The target is 2-amino-4-hydroxy-6-hydroxymethyldihydropteridine pyrophosphokinase from a Bacteroidales bacterium.

Target sequence: MHKVLLGIGTNTDVCFNMEQAIDYLLSYFPSIKFTSTIKTEAYGENYTAPFLNSLAYFETYKSKDEVELKLKAIEKKMGRKTSHKTEGKIIIDIDLIKWDNEVLKPNDFKRDYMHELMLEVQKFVDDL

Starting minibinder sequence: MLLEKIEDQFEEFIEDYLYIKNNKSLSEERKARIIYNQIQWFPDDIREIIERDKKEKKKKKKR

Predicted starting complex, target first:
């Protein structure tokens, strides 16, 4: 049983794309829990608009590779294309942030909004 | 056996469906959208199982 933390972000049609990502994640990981969403400023000035961000937590018997494959499939289904990357548009990013005790995305983990959302995640873990 | 792997995937699909169906926090409309997504993913999951089986058989033939 693996404990999985995801980061979810979008800067394009943000309410629609966040809701679509949540529904796709629920379809594949039905027990998944989501934090509230927050608005963040675009980092690095390569992006055209502010982001809407959330975290998600679930537990699975699937391998890390199987989970990553499904995350990539969701991003592709939602229409992520290489041309969007060069335009600074992120339809959706669904990142594997933490796998059990292994932090896979330490730079994402250091941002201020992560602290607030991680308090919500801790409540999910305590209630399980 | 390939058939057993497909049957296991179908059992997982049923379990996932029941979890959504019985989730009292979701509206009936939202359940329907999520279940529709589950149905749309299922053929891809089966295709992946079949492709992995083909790769395993090719490896055995090359020996």

Every structure and binding outcome discussed here is computed rather than measured.

What does I34A/N37V do to how well the binder recognises the target? Predicted recognition looks essentially the same, so the starting design remains the baseline. In the binder's second helix, Ile34 rests against the target's Asp23, Leu26 and Ser27, which alanine hardly reaches. Val37 keeps Asn37's contact with target Tyr24 and adds Ser27. Elsewhere, binder Arg30 gains bonds to target Glu19 and binder Leu26 meets the target's own Leu26, while binder Gln38 loses its packing against Ser27. These gains and losses may cancel.

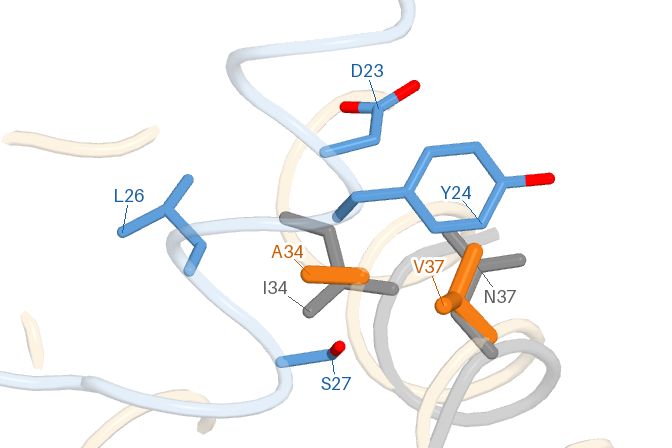
I34A/N37V, with old side chains in gray, new ones in orange, and target Asp23, Tyr24, Leu26 and Ser27 in blue. In every panel, a dashed line is a polar contact in that particular model; a bond that most other predictions lack is treated as absent in the text.

What is the verdict on R30I/E48R? Detrimental, by the prediction. The binder's Arg30 forms a salt bridge with target Asp23, which isoleucine cannot do, while its Glu48 only grazes target Leu69. The variant has no reliable modelled position, so its contacts are unknown. Losing the bridge is a plausible cause, but this round does not separate the substitutions.

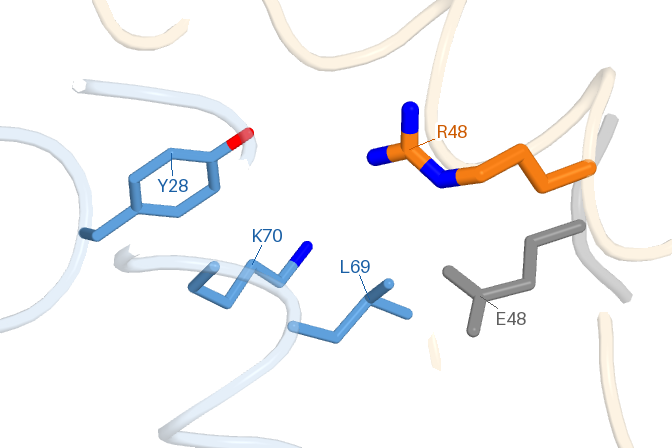
E48R beside target Tyr28, Leu69 and Lys70.

True or false: compared with the baseline, E12D/I34A changes binding very little? False; predicted binding deteriorates. Glu12, in the binder's first helix, pairs with Lys62 in a target loop. Aspartate keeps the charge but has less reach, and alanine again removes bulk facing target Asp23, Leu26 and Ser27. Either shortening could matter, and there is no trustworthy complex to inspect.

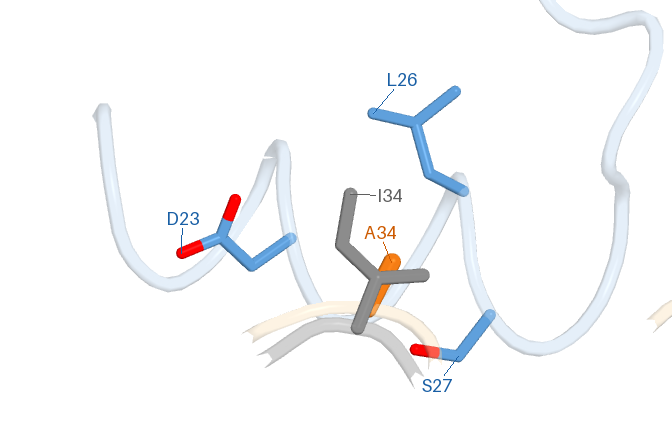
I34A with target Asp23, Leu26 and Ser27.

Would the Y19W/Q38I variant outperform the baseline? No, it is expected to underperform by a wide margin. Binder Tyr19 lies against the target loop at Pro30 and Ser31, and binder Gln38 hydrogen-bonds to the backbone of target Ser27. Tryptophan needs more room, and isoleucine's side chain cannot hydrogen-bond. Both are possible reasons why the variant finds no convincing placement.

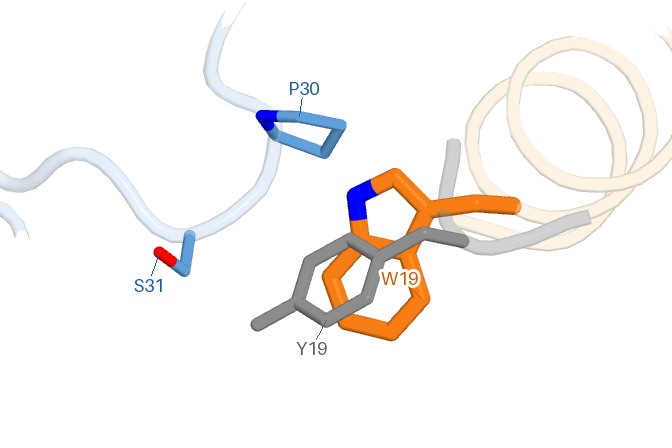
Y19W next to target Pro30 and Ser31.

Can you say how E12Y affects binding strength? Predicted strength decreases. This substitution comes alone, so the cost belongs to binder position 12. Where the tyrosine would sit is uncertain, but a neutral ring cannot reproduce glutamate's salt bridge with target Lys62, which suggests that the charge pair is useful.

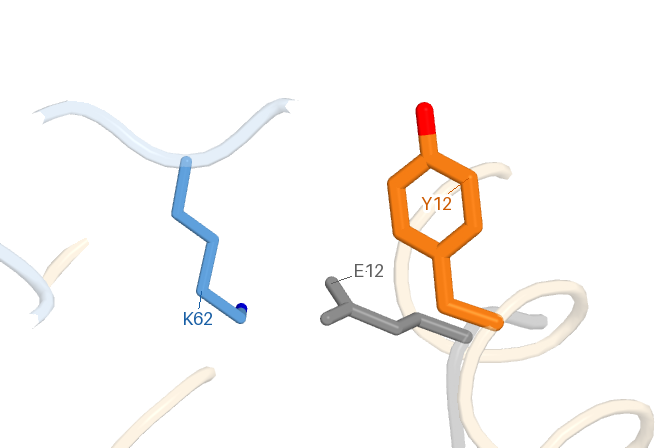
E12Y and the target's Lys62.

How does recognition respond to R30Y/Q38N? It suffers greatly in the prediction, and no dependable binding arrangement emerges. Tyrosine removes the positive charge that binder Arg30 offers target Asp23. Asparagine keeps the amide of binder Gln38 but, one carbon shorter, may fail to reach the backbone of target Ser27. We cannot divide the blame.

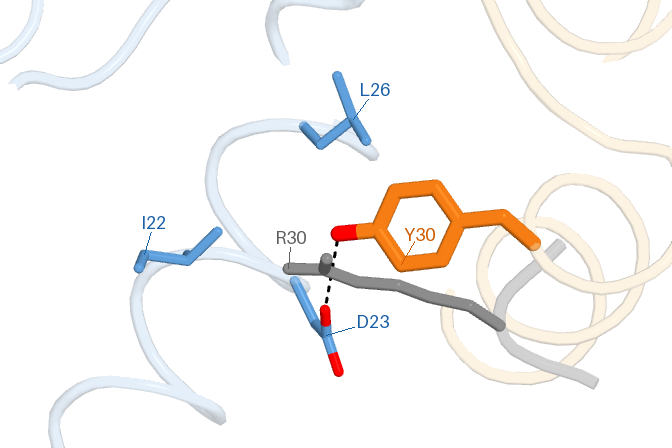
R30Y among target Ile22, Asp23 and Leu26.

And the verdict on R30H? Neutral, as computed, and the baseline stays. The binder's salt bridge from Arg30 to target Asp23 becomes a hydrogen bond from His30 to the same residue. A suitable polar partner for that carboxylate may therefore be enough, even without a full positive charge.

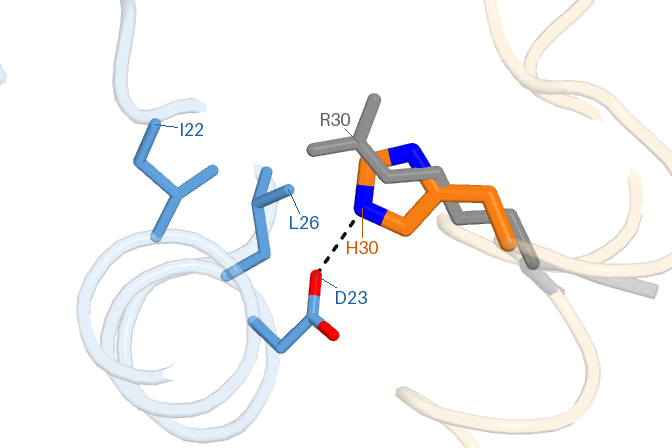
R30H with target Ile22, Asp23 and Leu26.

Is it true that Q38M/R52E leaves binding much as it is? No; modelled binding deteriorates, and the new contacts are unresolved. Methionine is about as long as binder Gln38 but cannot donate its hydrogen bond to target Ser27. Binder Arg52 merely brushes target Glu66 and Leu69, yet reversing its charge could bring repulsion from Glu66. Either effect might contribute.

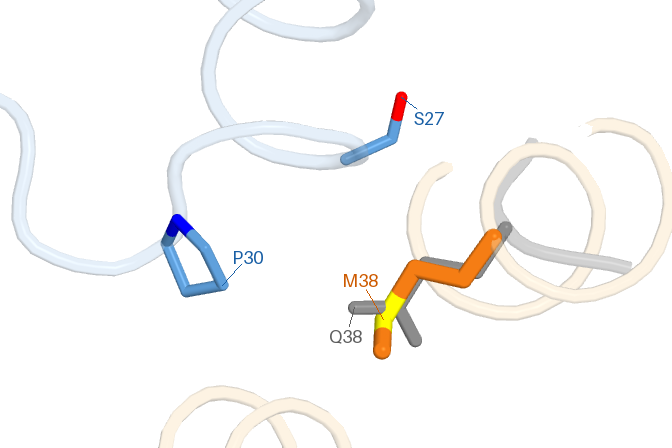
Q38M near target Ser27 and Pro30.

What impact does N37V/D45M have on binding strength? The predicted strength falls steeply, with no settled geometry for the complex. Binder Asn37 touches target Tyr24, and binder Asp45 makes a salt bridge with target Lys70 that methionine cannot form. N37V is tolerated alongside I34A, so suspicion leans toward the lost charge, though D45M is never tested alone.

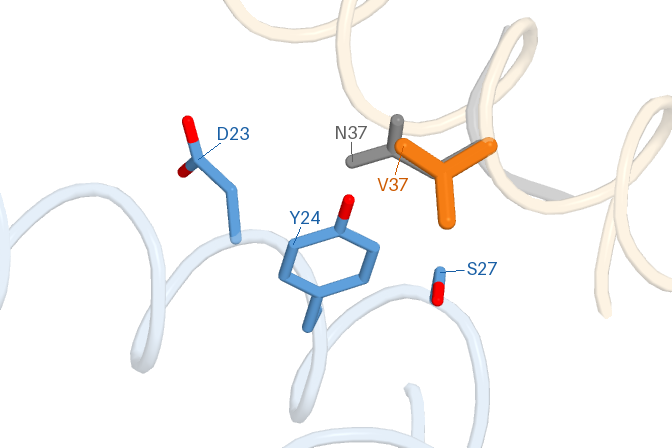
N37V beside target Asp23, Tyr24 and Ser27.

True or false: E12Y/D16W would beat the baseline? False; it is predicted to do far worse. E12Y gives up the bridge to target Lys62 and is already costly by itself. Binder Asp16 sits against target Pro30, and the larger loss here hints that tryptophan is too bulky there, although the variant cannot be placed well enough to confirm it.

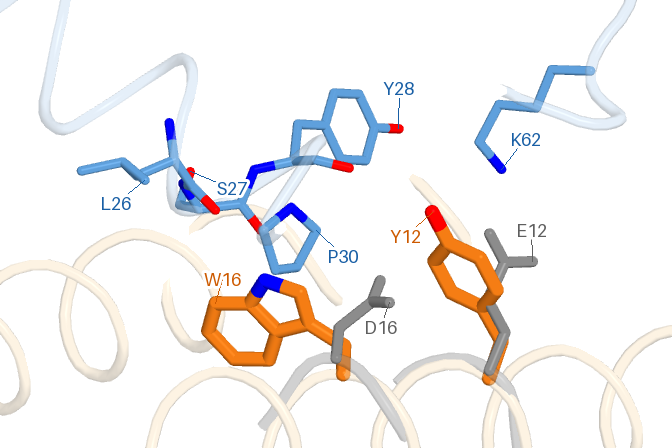
E12Y/D16W laid onto the baseline's pose, with target Leu26, Ser27, Tyr28, Pro30 and Lys62.

What would you expect I34R/N37H to do to recognition? Computed recognition suffers badly. Binder Ile34 fits against target Asp23, Leu26 and Ser27, where a long, charged arginine may be hard to accommodate despite the nearby acid. Histidine also puts a ring where binder Asn37 meets target Tyr24. Without a credible modelled complex, crowding remains an inference.

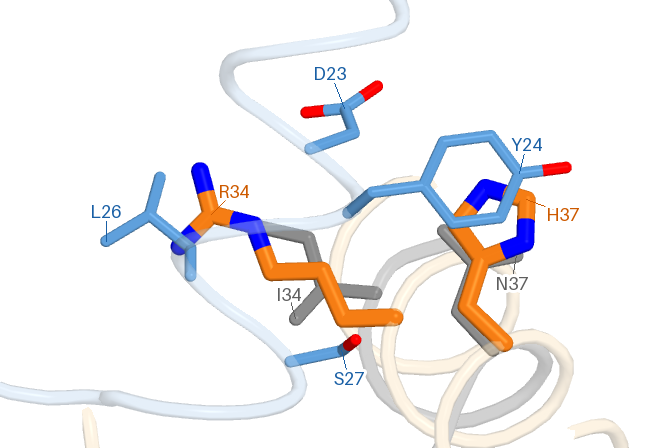
I34R/N37H facing target Asp23, Tyr24, Leu26 and Ser27.

How should we judge D16F/R52E? Strongly detrimental, according to the prediction, which leaves the binder's position in doubt. A large aromatic replaces binder Asp16 beside target Pro30, and an acid replaces binder Arg52 near target Glu66. Each echoes an earlier losing pair, so crowding and repulsion are both candidates, with neither isolated.

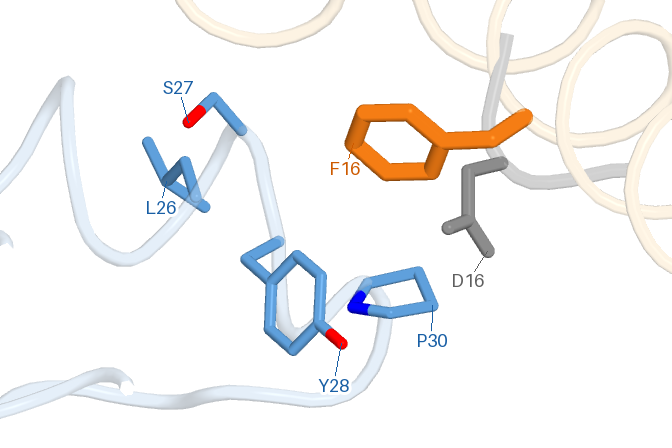
D16F alongside target Leu26, Ser27, Tyr28 and Pro30.

True or false: K5E changes binding very little? True, as modelled, and the substitution is not kept. Neither lysine nor glutamate at position 5 of the binder's first helix makes a lasting contact with the target, which probably explains why even a charge reversal passes unnoticed.

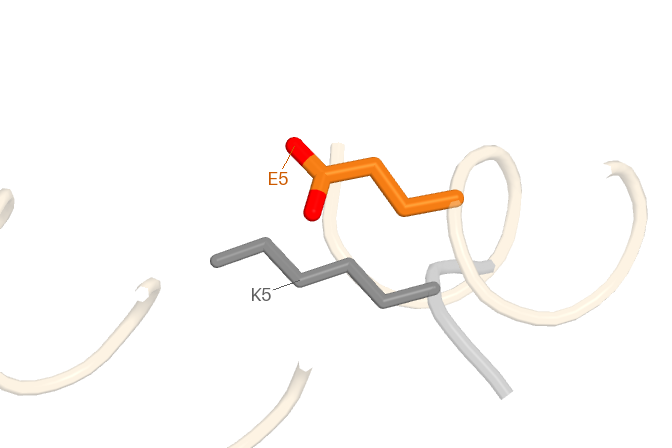
K5E on the binder, with no target residue near enough to draw.

What happens to binding strength with I34V? Predicted strength increases greatly, and this variant becomes the baseline. Valine is one carbon smaller than isoleucine yet still nestles against target Asp23, Leu26 and Ser27. Around it, binder Ile20 gains contact with target Leu26, and binder Arg30 adds a salt bridge to target Glu19 and packing against Ile22. The smaller side chain may let the binder settle more snugly onto the target helix.

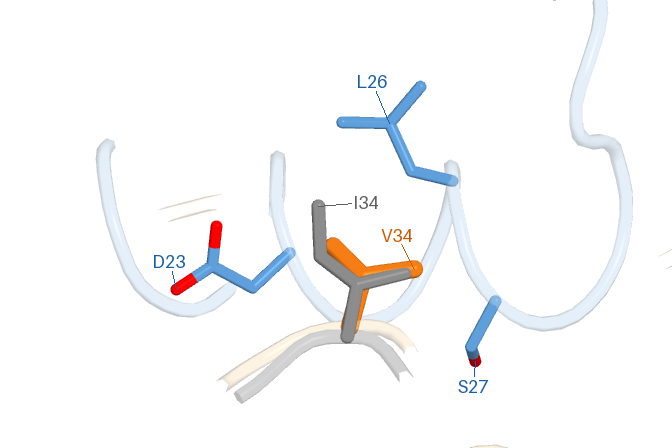
I34V against target Asp23, Leu26 and Ser27.

Would I20F/W41Y outperform this new baseline? No, it is predicted to fall far short, with no clear bound arrangement. Binder Ile20 contacts target Leu26 and Pro30, while binder Trp41 spreads across target Tyr24, Tyr28 and Lys77. Phenylalanine may overfill the first site, and tyrosine may cover too little of the second.

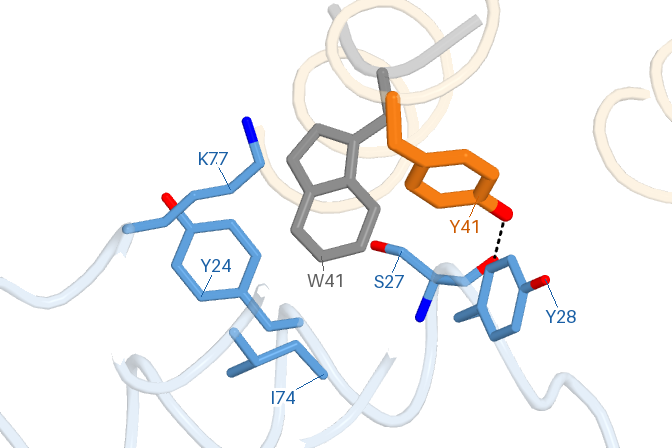
W41Y amid target Tyr24, Ser27, Tyr28, Ile74 and Lys77.

How well does the binder recognise its target after V34A? Far less well, in the prediction. Binder Val34 touches target Asp23, Leu26 and Ser27. This variant's contacts are uncertain, but in the first round alanine scarcely reaches those residues. Since valine beats both isoleucine and alanine in single substitutions, the site seems to have a narrow optimum in size.

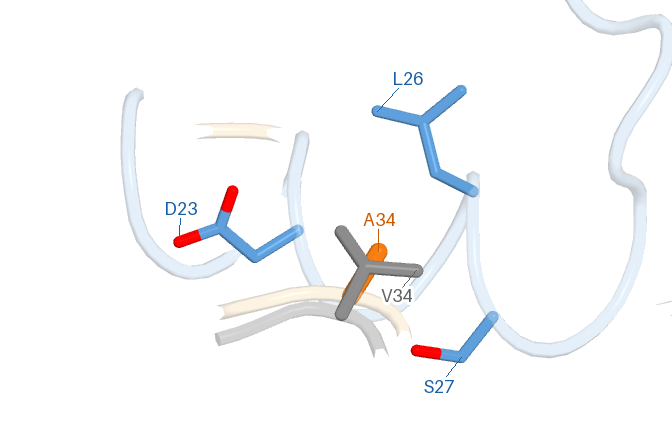
V34A with target Asp23, Leu26 and Ser27.

Your verdict on Y19T/L26D? Heavily detrimental, as computed. Binder Tyr19 covers target Pro30 and Ser31, whereas threonine retains only Pro30. In the binder's loop, Leu26 and its replacement both just skim target Leu26, though aspartate is a poor chemical match for that nonpolar neighbour. Binder Arg30 and Arg33 also lose packing against target Ile22 and Asp23, respectively, suggesting that the pair loosens the interface more widely.

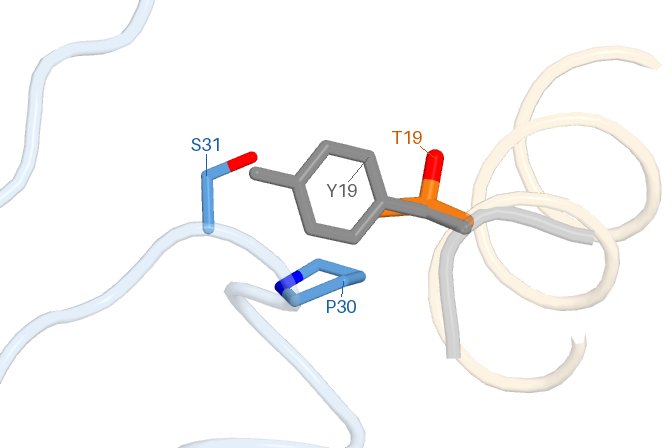
Y19T beside target Pro30 and Ser31.

Is it true that R33H/D45F makes little difference to binding? No; predicted binding deteriorates sharply. Binder Arg33 both leans on and forms a salt bridge with target Asp23, and binder Asp45 pairs with target Lys70. Histidine is shorter and mostly neutral, and phenylalanine is uncharged. Both bridges are probably lost, although no reliable structure shows it.

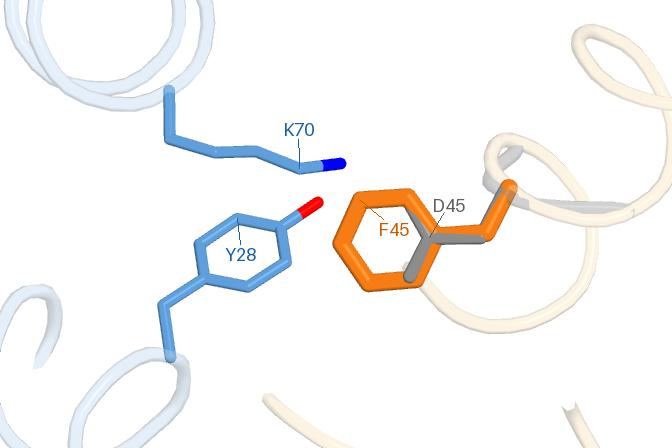
D45F, with the variant laid onto the baseline's pose, near target Tyr28 and Lys70.

What is the impact of N23R/N37K on binding strength? Predicted strength increases, and both substitutions join I34V in the baseline. Asn23, in the binder's loop, only brushes target Pro30, whereas the longer arginine hydrogen-bonds to the backbone of target Pro30 and Ile32. Binder Lys37 keeps the contact with target Tyr24 and extends to Asp23, whose negative charge may suit it. Binder Leu26 also closes against target Leu26. Either substitution, or both, could account for the gain.

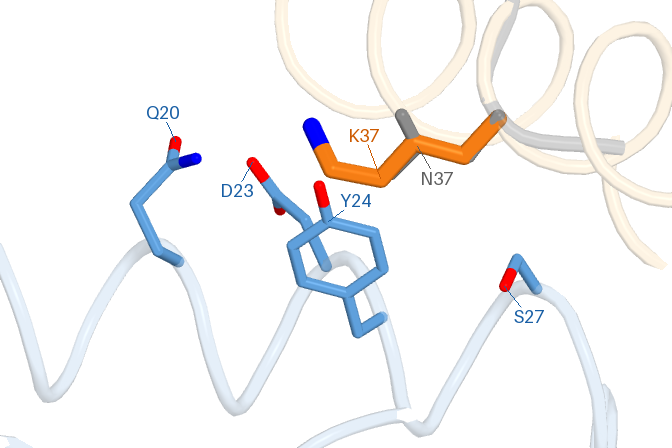
N37K among target Gln20, Asp23, Tyr24 and Ser27.

The best design overall carries N23R/I34V/N37K and is predicted to bind far better than the start, with a confidently modelled interface.

Its sequence is: MLLEKIEDQFEEFIEDYLYIKNRKSLSEERKARVIYKQIQWFPDDIREIIERDKKEKKKKKKR

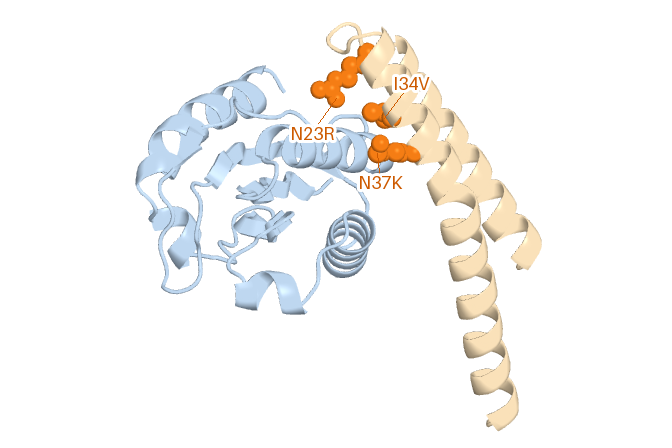
The whole final complex, with the target in pale blue, the binder in pale orange and the side chains that differ from the start as orange spheres.

So what does this target want from a binder? The predictions favor a closely fitted helix along the target's stretch from Glu19 to Tyr28. The clearest preference is valine at binder position 34, against target Asp23, Leu26 and Ser27. Further along that binder helix, the favored design keeps Gln38 against target Ser27 and the broad ring of Trp41 across target Tyr24, Tyr28, Ala73 and Lys77.

Around this core, the predictions favor complementary charges. Binder Arg30, Arg33 and Lys37 face the target's acidic patch at Glu19 and Asp23, though histidine can serve at position 30 in the starting design. Binder Glu12 and Asp45 meet target Lys62 and Lys70, respectively. The target loop around Pro30 takes packing from binder Asp16, Tyr19 and Ile20, and its backbone accepts hydrogen bonds from binder Arg23.

The predictions discourage alanine in place of the binder's Val34 and tyrosine in place of its Glu12. Less certainly, because the evidence comes from paired substitutions, they also discourage larger aromatics at binder positions 16, 19 and 20, smaller side chains at 19 and 41, arginine at 34, replacing Gln38, reversing the charge at 52, and trading salt bridges for hydrophobic side chains.